Shaping a nanobody against an anti-anti-sigma factor

The target is an anti-anti-sigma factor from Pseudonocardia sp. MH-G8, or possibly one domain of it. Its site is a largely hydrophobic patch of helices and adjoining loops, with charged residues alongside. Every structure and binding outcome here comes from computation, and none has been measured.

Target sequence: MSSTHVGDAVVVSLTGVVDMLTAPRLLPAVDDCVTDGRCTLLAVDLRQVTFLASAGLVALMDVREFAEGRGLPFRVVTGDNRRVLRPFEITGIGRAVTVCGSMSEALSAPGRSGS

Starting nanobody: QVQLVESGGGLVQAGGSLKVSCAASGRTSDTFLVAWFRQAPGKEREFVSGIPYNGITFYADSVKGRFTISRDNTKNTVSLQMDSLKPEDTAVYYCAALVDENAIMGSDDDYKYWGQGTQVTVSS

Computed backbone of the complex, before any changes:
Amino acid sequence: MSSTHVGDAVVVSLTGVVDMLTAPRLLPAVDDCVTDGRCTLLAVDLRQVTFLASAGLVALMDVREFAEGRGLPFRVVTGDNRRVLRPFEITGIGRAVTVCGSMSEALSAPGRSGS
Amino acid sequence: QVQLVESGGGLVQAGGSLKVSCAASGRTSDTFLVAWFRQAPGKEREFVSGIPYNGITFYADSVKGRFTISRDNTKNTVSLQMDSLKPEDTAVYYCAALVDENAIMGSDDDYKYWGQGTQVTVSS
């Protein structure tokens, strides 16, 4: 798991197995983004995930609720990764989070709120 | 060992509502999440809804907005309120418990404990 900044966005990238060992690290990464105060968009990149366990799905929904409570846009990048898209389809999480097919889509999607 | 017992099934007309409940007993503290599956005649068993230990809820697209899963920890009961029922919701509804959080939430093969099921029939 790694994180990087792309402008005002924080990108957290997960690779390989997302399970009880990896999933707990996701929320602290989001919390650091919010505490820093410079993040206006959180993207989680799942394109290199090989297995998404139940703990991983729960962690993604935890992050969604955390981000929504703070007004932080949260996007998930799946590409064509069936190891992620299949569990998303079955459990309905694909309609609960904003799913993007590419990182450029995730980083360039317009904010419509005008705040 | 965890025992699961469903109740609340029945016959209802389209547009109606039913609530099914799942009472859990035994070593329930070992359970990562409880889910509802359903099986219509001639079809595979499919994931309907799930509620992990932390209370976050999951819903298959076909039931989202119509079904509500909830948990009463004082009674060790998980319930599924089913509103706006359609004939295609007709199935045996099963309560199941997932112990291994590294397993797949939507795969019925990964659930260790199962109830016997309760029939829900929605007439047109």
């Amino acid at each position: 798991m790694s994180s990087t900044h792309v402008g005002d966005a924080v990108v957290v990238s997960l690779t390989g197995v997302v399970d009880m060992l990896t999933a707990p690290r996701l929320l602290p990464a989001v919390d650091d983004c919010v505490t820093d105060g410079r993040c206006t968009l959180l993207a989680v990149d799942l394109r290199q995930v090989t297995f998404l366990a139940s703990a991983g799905l729960v962690a993604l929904m935890d992050v969604r609720e955390f981000a929504e409570g703070r007004g932080l846009p949260f996007r998930v990048v799946t590409g064509d990764n069936r190891r992620v898209l299949r569990p998303f389809e079955i459990t309905g999480i694909g309609r609960a989070v904003t799913v993007c097919g590419s990182m450029s889509e995730a980083l360039s999607a317009p904010g419509r709120s005008g705040s | 060992q965890v025992q699961l017992v469903e109740s609340g099934g029945g016959l209802v007309q389209a547009g109606g509502s039913l609530k099914v409940s799942c009472a859990a007993s035994g070593r329930t503290s070992d359970t990562f999440l409880v889910a509802w599956f359903r099986q219509a005649p001639g079809k595979e068993r499919e994931f309907v809804s799930g509620i992990p230990y932390n209370g976050i809820t999951f819903y298959a697209d076909s039931v989202k907005g119509r079904f509500t899963i909830s948990r009463d920890n004082t009674k060790n009961t998980v319930s599924l309120q089913m509103d706006s029922l359609k004939p295609e919701d007709t199935a045996v509804y099963y309560c199941a418990a997932l112990v291994d959080e590294n397993a797949i939430m939507g795969s019925d093969d990964d659930y260790k404990y199962w109830g016997q099921g309760t029939q829900v029939t929605v007439s047109s």

Numbering runs sequentially along each chain, without an antibody scheme. The nanobody meets the target's M20, F51, S54 to E65 and I90 to R95 regions with its binding loops, CDR1 to CDR3, and some framework. Edits are always in the binder, and the residues they touch are the target's. Each candidate is compared with the baseline, the best design so far.

Q: In CDR3, E101 packs against M20 and A55 and bonds backbone to backbone with S54 and A55. N102 rests on M20 and hydrogen bonds to its backbone. What's the binding verdict on E101F/N102L?

A: Unfavorable: much weaker predicted binding. No reliable pose emerges. Leucine cannot make asparagine's side-chain hydrogen bond, and a rigid ring may crowd the neighboring backbones.

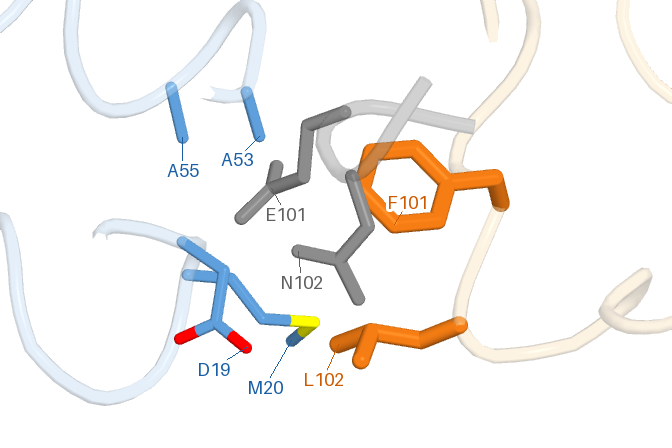
E101F/N102L overlaid on the baseline's pose near D19, M20, A53 and A55, with old side chains gray, new ones orange and target residues blue. Throughout, dashed lines are the polar contacts of just the one model drawn; some don't hold up in repeat predictions, and the text doesn't count them.

Q: E101 lies against M20 and A55, and I104, also in CDR3, against F51. How does E101Q/I104L alter recognition of the target?

A: Predicted recognition improves, and this becomes the baseline. Both replacements keep the old contacts, while binder Y59 loses its backbone bond to T91. The contacts don't explain the gain, though shedding a charge beside nonpolar residues could help.

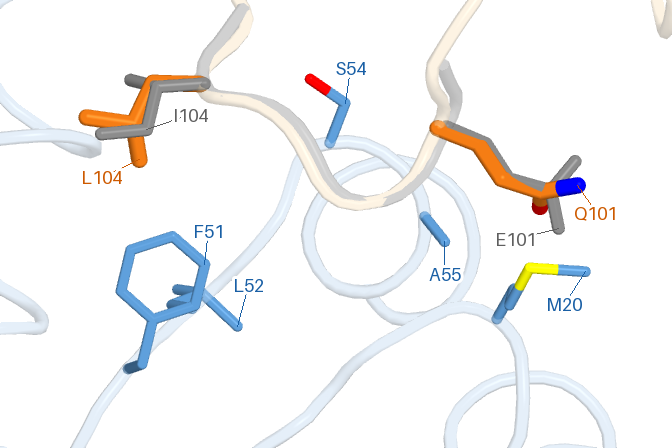
E101Q/I104L with M20, F51, S54 and A55.

Q: V34 in CDR1 has no lasting target contact, and N54 in CDR2 hydrogen bonds to D62. Is V34T/N54R expected to keep, gain or lose binding?

A: It is likely to keep it, and the baseline stays. T34 remains uninvolved. R54 only brushes V58, forming no salt bridge with D62, and binder I56 also leaves D62. The bond to D62 seems dispensable.

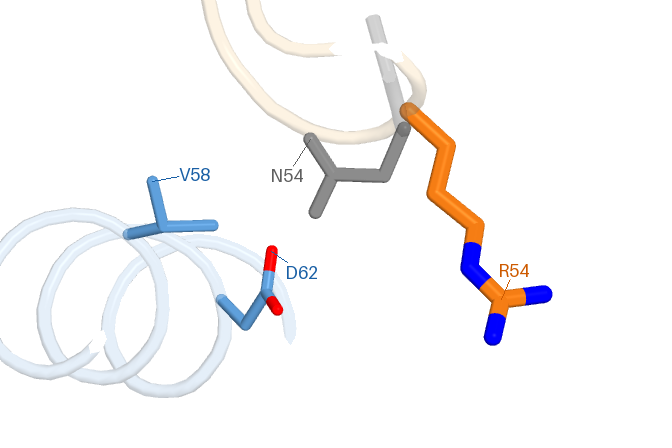
N54R with V58 and D62.

Q: I56 in CDR2 lies against M61, D62 and E65, while L104 touches F51. How would I56V/L104F change the interaction?

A: It would strengthen it, the prediction says, so both edits join E101Q in the baseline. V56 keeps only M61. F104 trades F51 for L57, P87, I90 and T91, and binder Y59 regains its bond to T91. A ring filling this mostly nonpolar hollow is a plausible reason, although the edits are not separated.

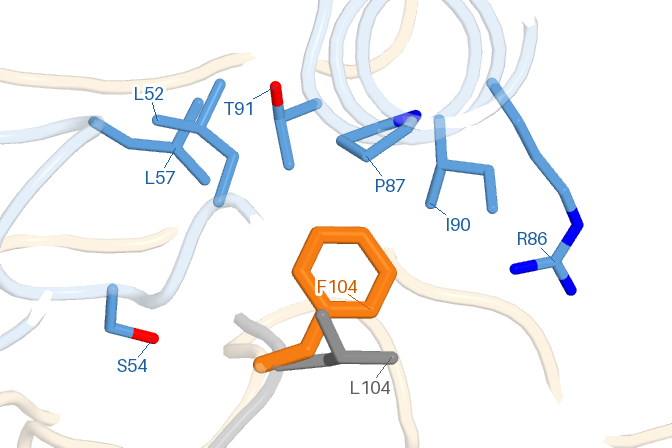
L104F with L57, P87, I90 and T91.

Q: In CDR2, V56 touches M61, and F58 covers L57, V58 and M61. Is V56S/F58S harmful or helpful?

A: Very harmful to predicted binding. S56 keeps M61 and hydrogen bonds to D62, as binder N54 lets go of it. S58 merely grazes T91. New polar bonds probably cannot repay the loss of a ring on a hydrophobic surface.

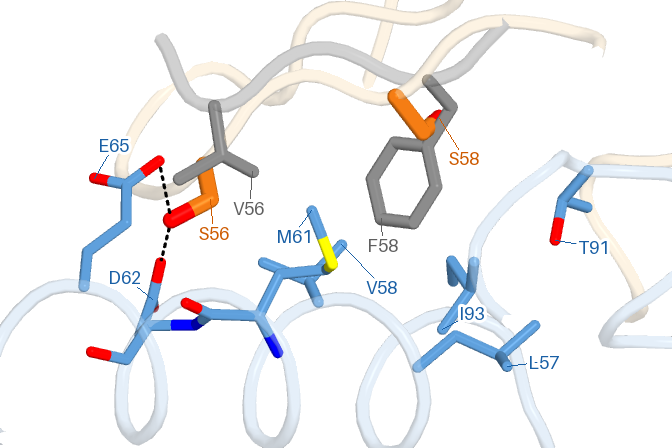
V56S/F58S with L57, V58, M61, D62 and T91.

Q: F58 covers L57, V58 and M61, and F104 sits among L57, P87, I90 and T91. What's the verdict on F58S/F104I?

A: Unfavorable: far weaker predicted binding, with no dependable pose. Both rings flanking L57 are gone, which presumably strips much of the interface's hydrophobic core.

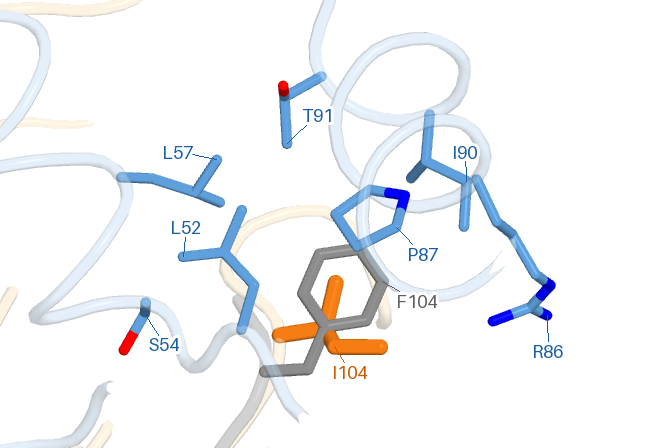
F104I with L57, P87, I90 and T91.

Q: In CDR3, L98 grazes S54, and A103 hydrogen bonds to S54 through its backbone. How does L98P/A103I alter recognition?

A: Predicted recognition worsens sharply. I103 keeps the backbone bonds, but P98 has no stable contact. Binder F32 leaves S54 and V58, binder N54 releases D62, and binder Y53 and V56 settle on V58. Proline may distort the base of CDR3 and shift its neighbors, though isoleucine could share the blame.

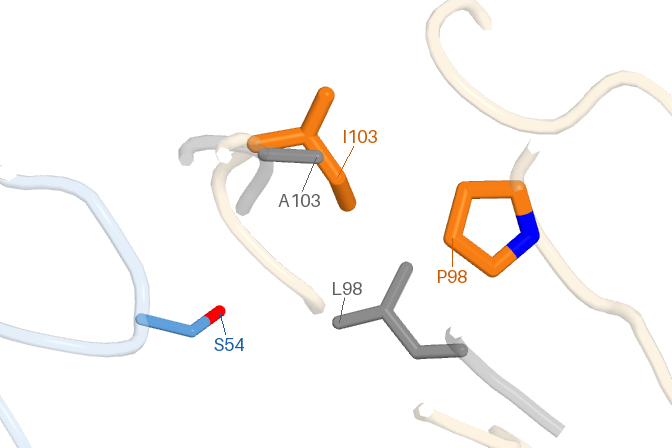
L98P/A103I with S54.

Q: V56 touches M61, and A103 holds S54 by its backbone. Should we expect V56Y/A103M to keep, gain or lose binding?

A: It is predicted to keep it, leaving the baseline in place. Y56 spreads over V58, M61, D62 and E65 and hydrogen bonds to D62, while M103 preserves the backbone bonds. Binder Y59 gains a backbone bond to G92, but binder N54 and K64 lose their bonds to D62 and R95, and F58 slips off V58. Gains and losses may simply cancel.

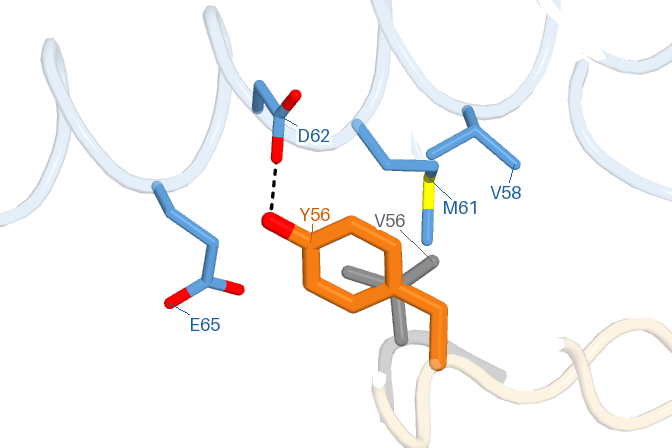
V56Y with V58, M61, D62 and E65.

Q: T57 in CDR2 just reaches M61, and A103 bonds to S54. How would T57W/A103T change the interaction?

A: It likely wouldn't change predicted binding, so neither edit is kept. W57 hardly meets M61 either, and T103 retains the bonds to S54. Neither side chain appears to find useful new surface.

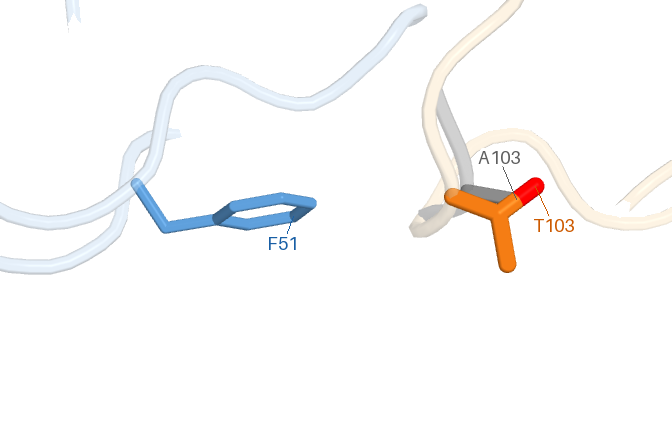
A103T with F51.

Q: Y59 in CDR2 pairs its backbone with T91. Q101 packs against M20 and A55 and pairs its backbone with S54 and A55. Is Y59S/Q101W harmful or helpful?

A: Strongly harmful, by the prediction, and no convincing pose is found. Tryptophan may be too bulky beside M20, or serine may give CDR2 less support than tyrosine.

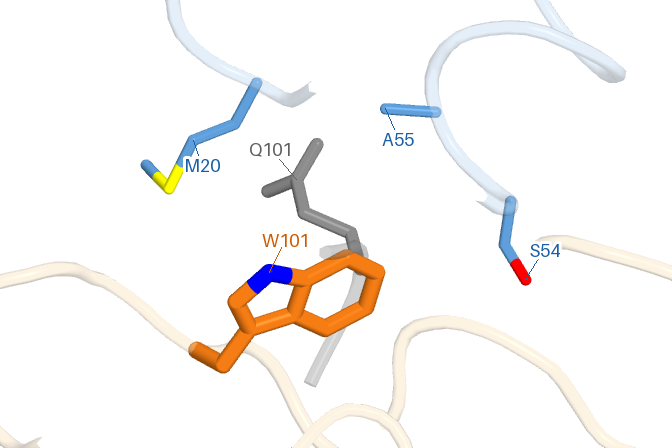
Q101W overlaid on the baseline's pose near M20, S54 and A55.

Q: V56 rests on M61, and Q101 meets M20, S54 and A55. What's the verdict on V56W/Q101Y?

A: Unfavorable: much weaker predicted binding. W56 touches M61 and E65. Y101 keeps M20 and A55 but loses the backbone bond to S54, and binder N54 and K64 lose their bonds to D62 and R95. With a ring tolerated at 56 earlier, suspicion leans toward 101, where bulk may pry the backbones apart.

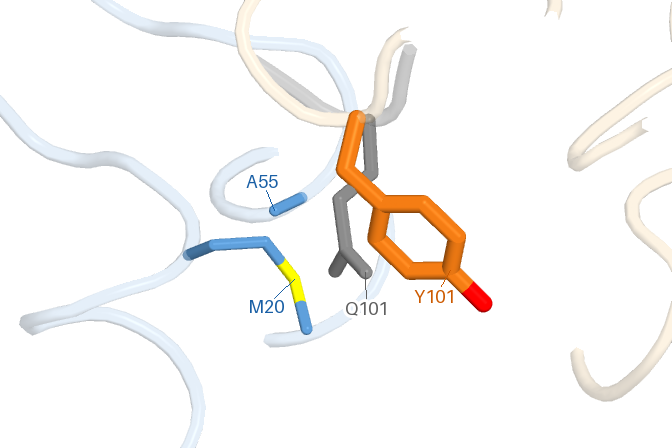
Q101Y with M20 and A55.

Q: F58 covers L57, V58 and M61, while L98 skims S54. How does F58L/L98A alter recognition?

A: Predicted recognition deteriorates greatly, leaving no trustworthy pose. Leucine is hydrophobic but may lack the breadth needed at 58, and alanine at 98 could leave CDR3 poorly supported.

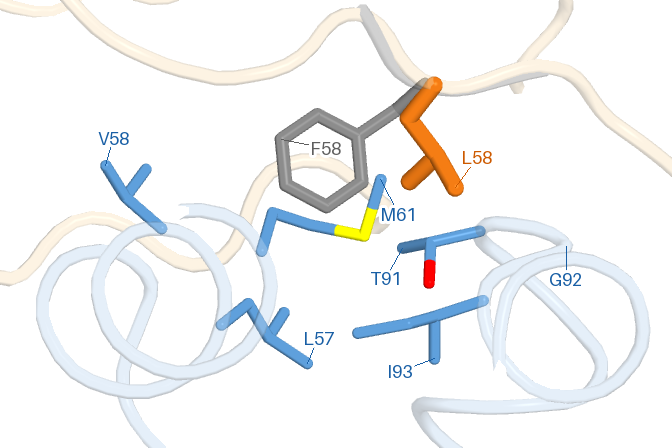
F58L overlaid on the baseline's pose near L57, V58, M61 and T91.

Q: Y59 bonds to the T91 backbone, and L98 lightly touches S54. Would you expect Y59F/L98F to keep, gain or lose binding?

A: It is likely to lose binding, though less drastically than the previous candidate. F59 keeps the backbone bond, and F98 now presses against S54. These contacts don't account for the loss.

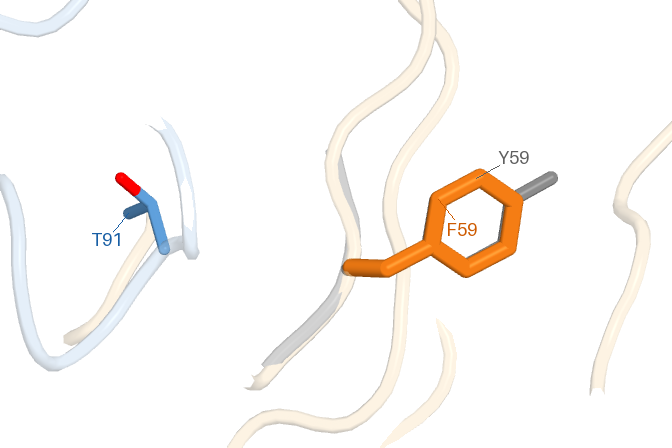
Y59F with T91.

Q: Q101 meets M20, S54 and A55, and N102 packs against M20 and bonds to its backbone. How would Q101M/N102H change the interaction?

A: It would weaken it greatly, according to the prediction. M101 keeps M20 and the backbone bond to A55, but loses its packing against A55 and its bond to S54. H102 abandons M20 for D19. This turn seems to need a precise polar fit, which either edit could spoil.

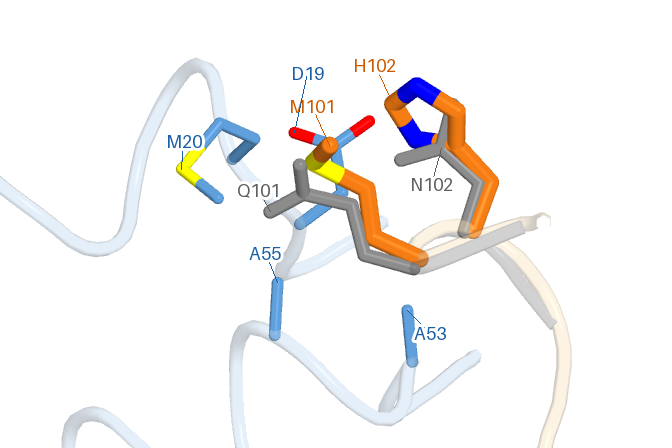
Q101M/N102H with D19, M20 and A55.

Q: F32 in CDR1 lies over S54, A55 and V58, and P52 in CDR2 touches V58. Is F32R/P52W harmful or helpful?

A: Very harmful to modelled binding. R32 forms a salt bridge with D62, W52 covers L57, V58 and M61, and binder F58 reaches T91. Yet the old ring's packing is gone, binder N54 loses D62, and Q101 no longer packs against A55. The attractive new contacts probably come at the cost of the original fit.

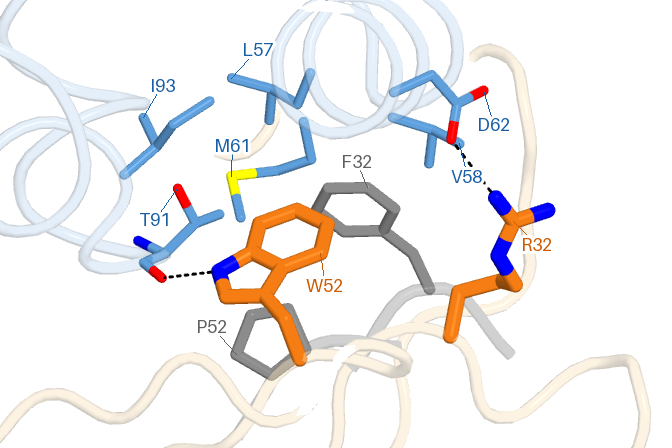
F32R/P52W with L57, V58, M61 and D62, the earlier binder overlaid on the new pose.

Q: L98 brushes S54, and F104 nestles among L57, P87, I90 and T91. What's the verdict on L98E/F104L?

A: Unfavorable: far weaker predicted binding. E98 hydrogen bonds to S54, while L104 returns to F51. Binder Q101 loses its backbone bond to S54, and K64 its bond to R95. Vacating the hollow probably costs something, and since leucine served at 104 in an earlier baseline, a partly buried charge at 98 may add to the damage.

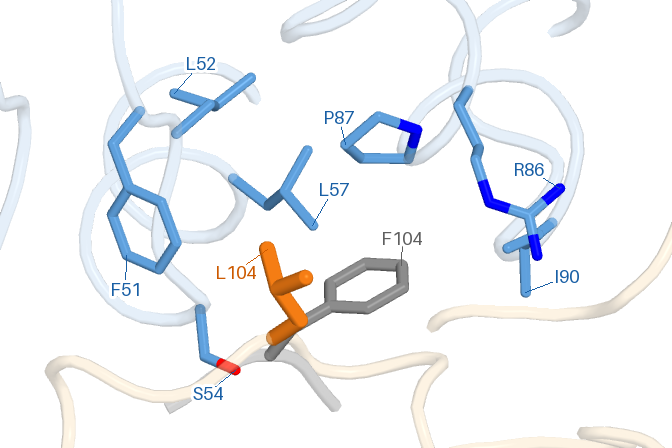
F104L with F51, L57, P87 and I90.

Q: In CDR3, A103 bonds to S54 through its backbone, and G106 grazes I90. How does A103G/G106T alter recognition?

A: Predicted recognition worsens severely, and no credible pose results. Glycine at 103 may loosen the loop, while threonine at 106 may lack room or disfavor a bend that glycine allows.

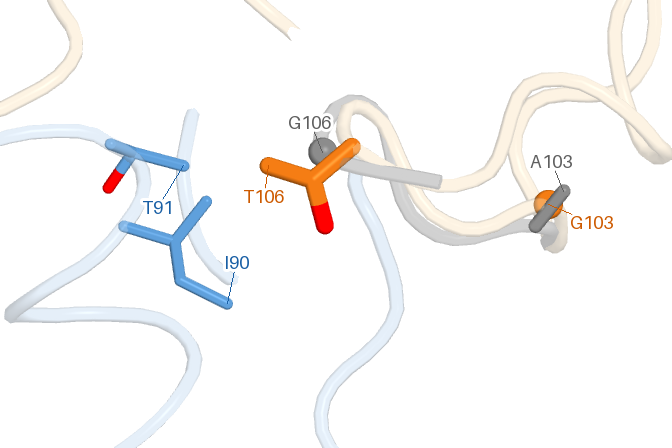
A103G/G106T with I90 and T91.

The best design overall carries I56V/E101Q/L104F relative to the edits as made, which means V56, Q101 and F104 replace the starting I56, E101 and I104. It has a confidently modelled interface and is predicted to bind far better than the start.

Final nanobody: QVQLVESGGGLVQAGGSLKVSCAASGRTSDTFLVAWFRQAPGKEREFVSGIPYNGVTFYADSVKGRFTISRDNTKNTVSLQMDSLKPEDTAVYYCAALVDQNAFMGSDDDYKYWGQGTQVTVSS

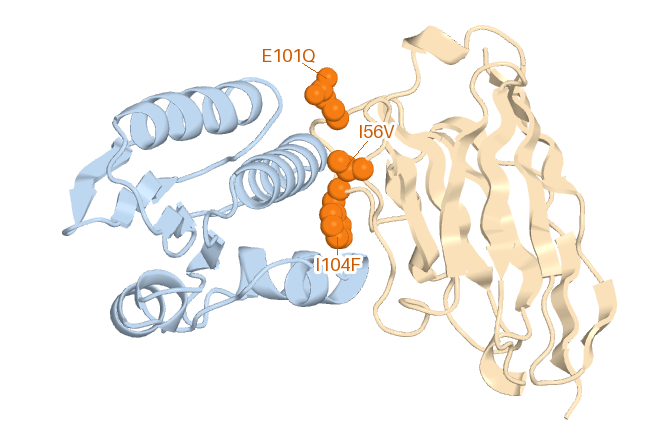
The final complex, target pale blue and binder pale orange, with side chains that differ from the start as orange spheres.

What does this target want? Because edits come in pairs, each position's role is an inference, but the predictions favor a hydrophobic core built from binder phenylalanines. F32 covers S54, A55 and V58, F58 covers L57, V58 and M61, and F104 fills the hollow of L57, P87, I90 and T91. Binder F47, P52 and M105 add packing around them.

They also favor a CDR3 whose backbone at 101, 103 and 105 hydrogen bonds to the target's S54 and A55, with glutamine at 101 and asparagine at 102 beside M20. Binder L98, Y59 and G106 seem best left alone. There is more latitude at binder 54, 56 and 57, and 103 accepts methionine or threonine as well as alanine.

The predictions argue against rings at 101, smaller side chains at 58 or 104, and giving up hydrophobic packing for a hydrogen bond or salt bridge to the target's D62.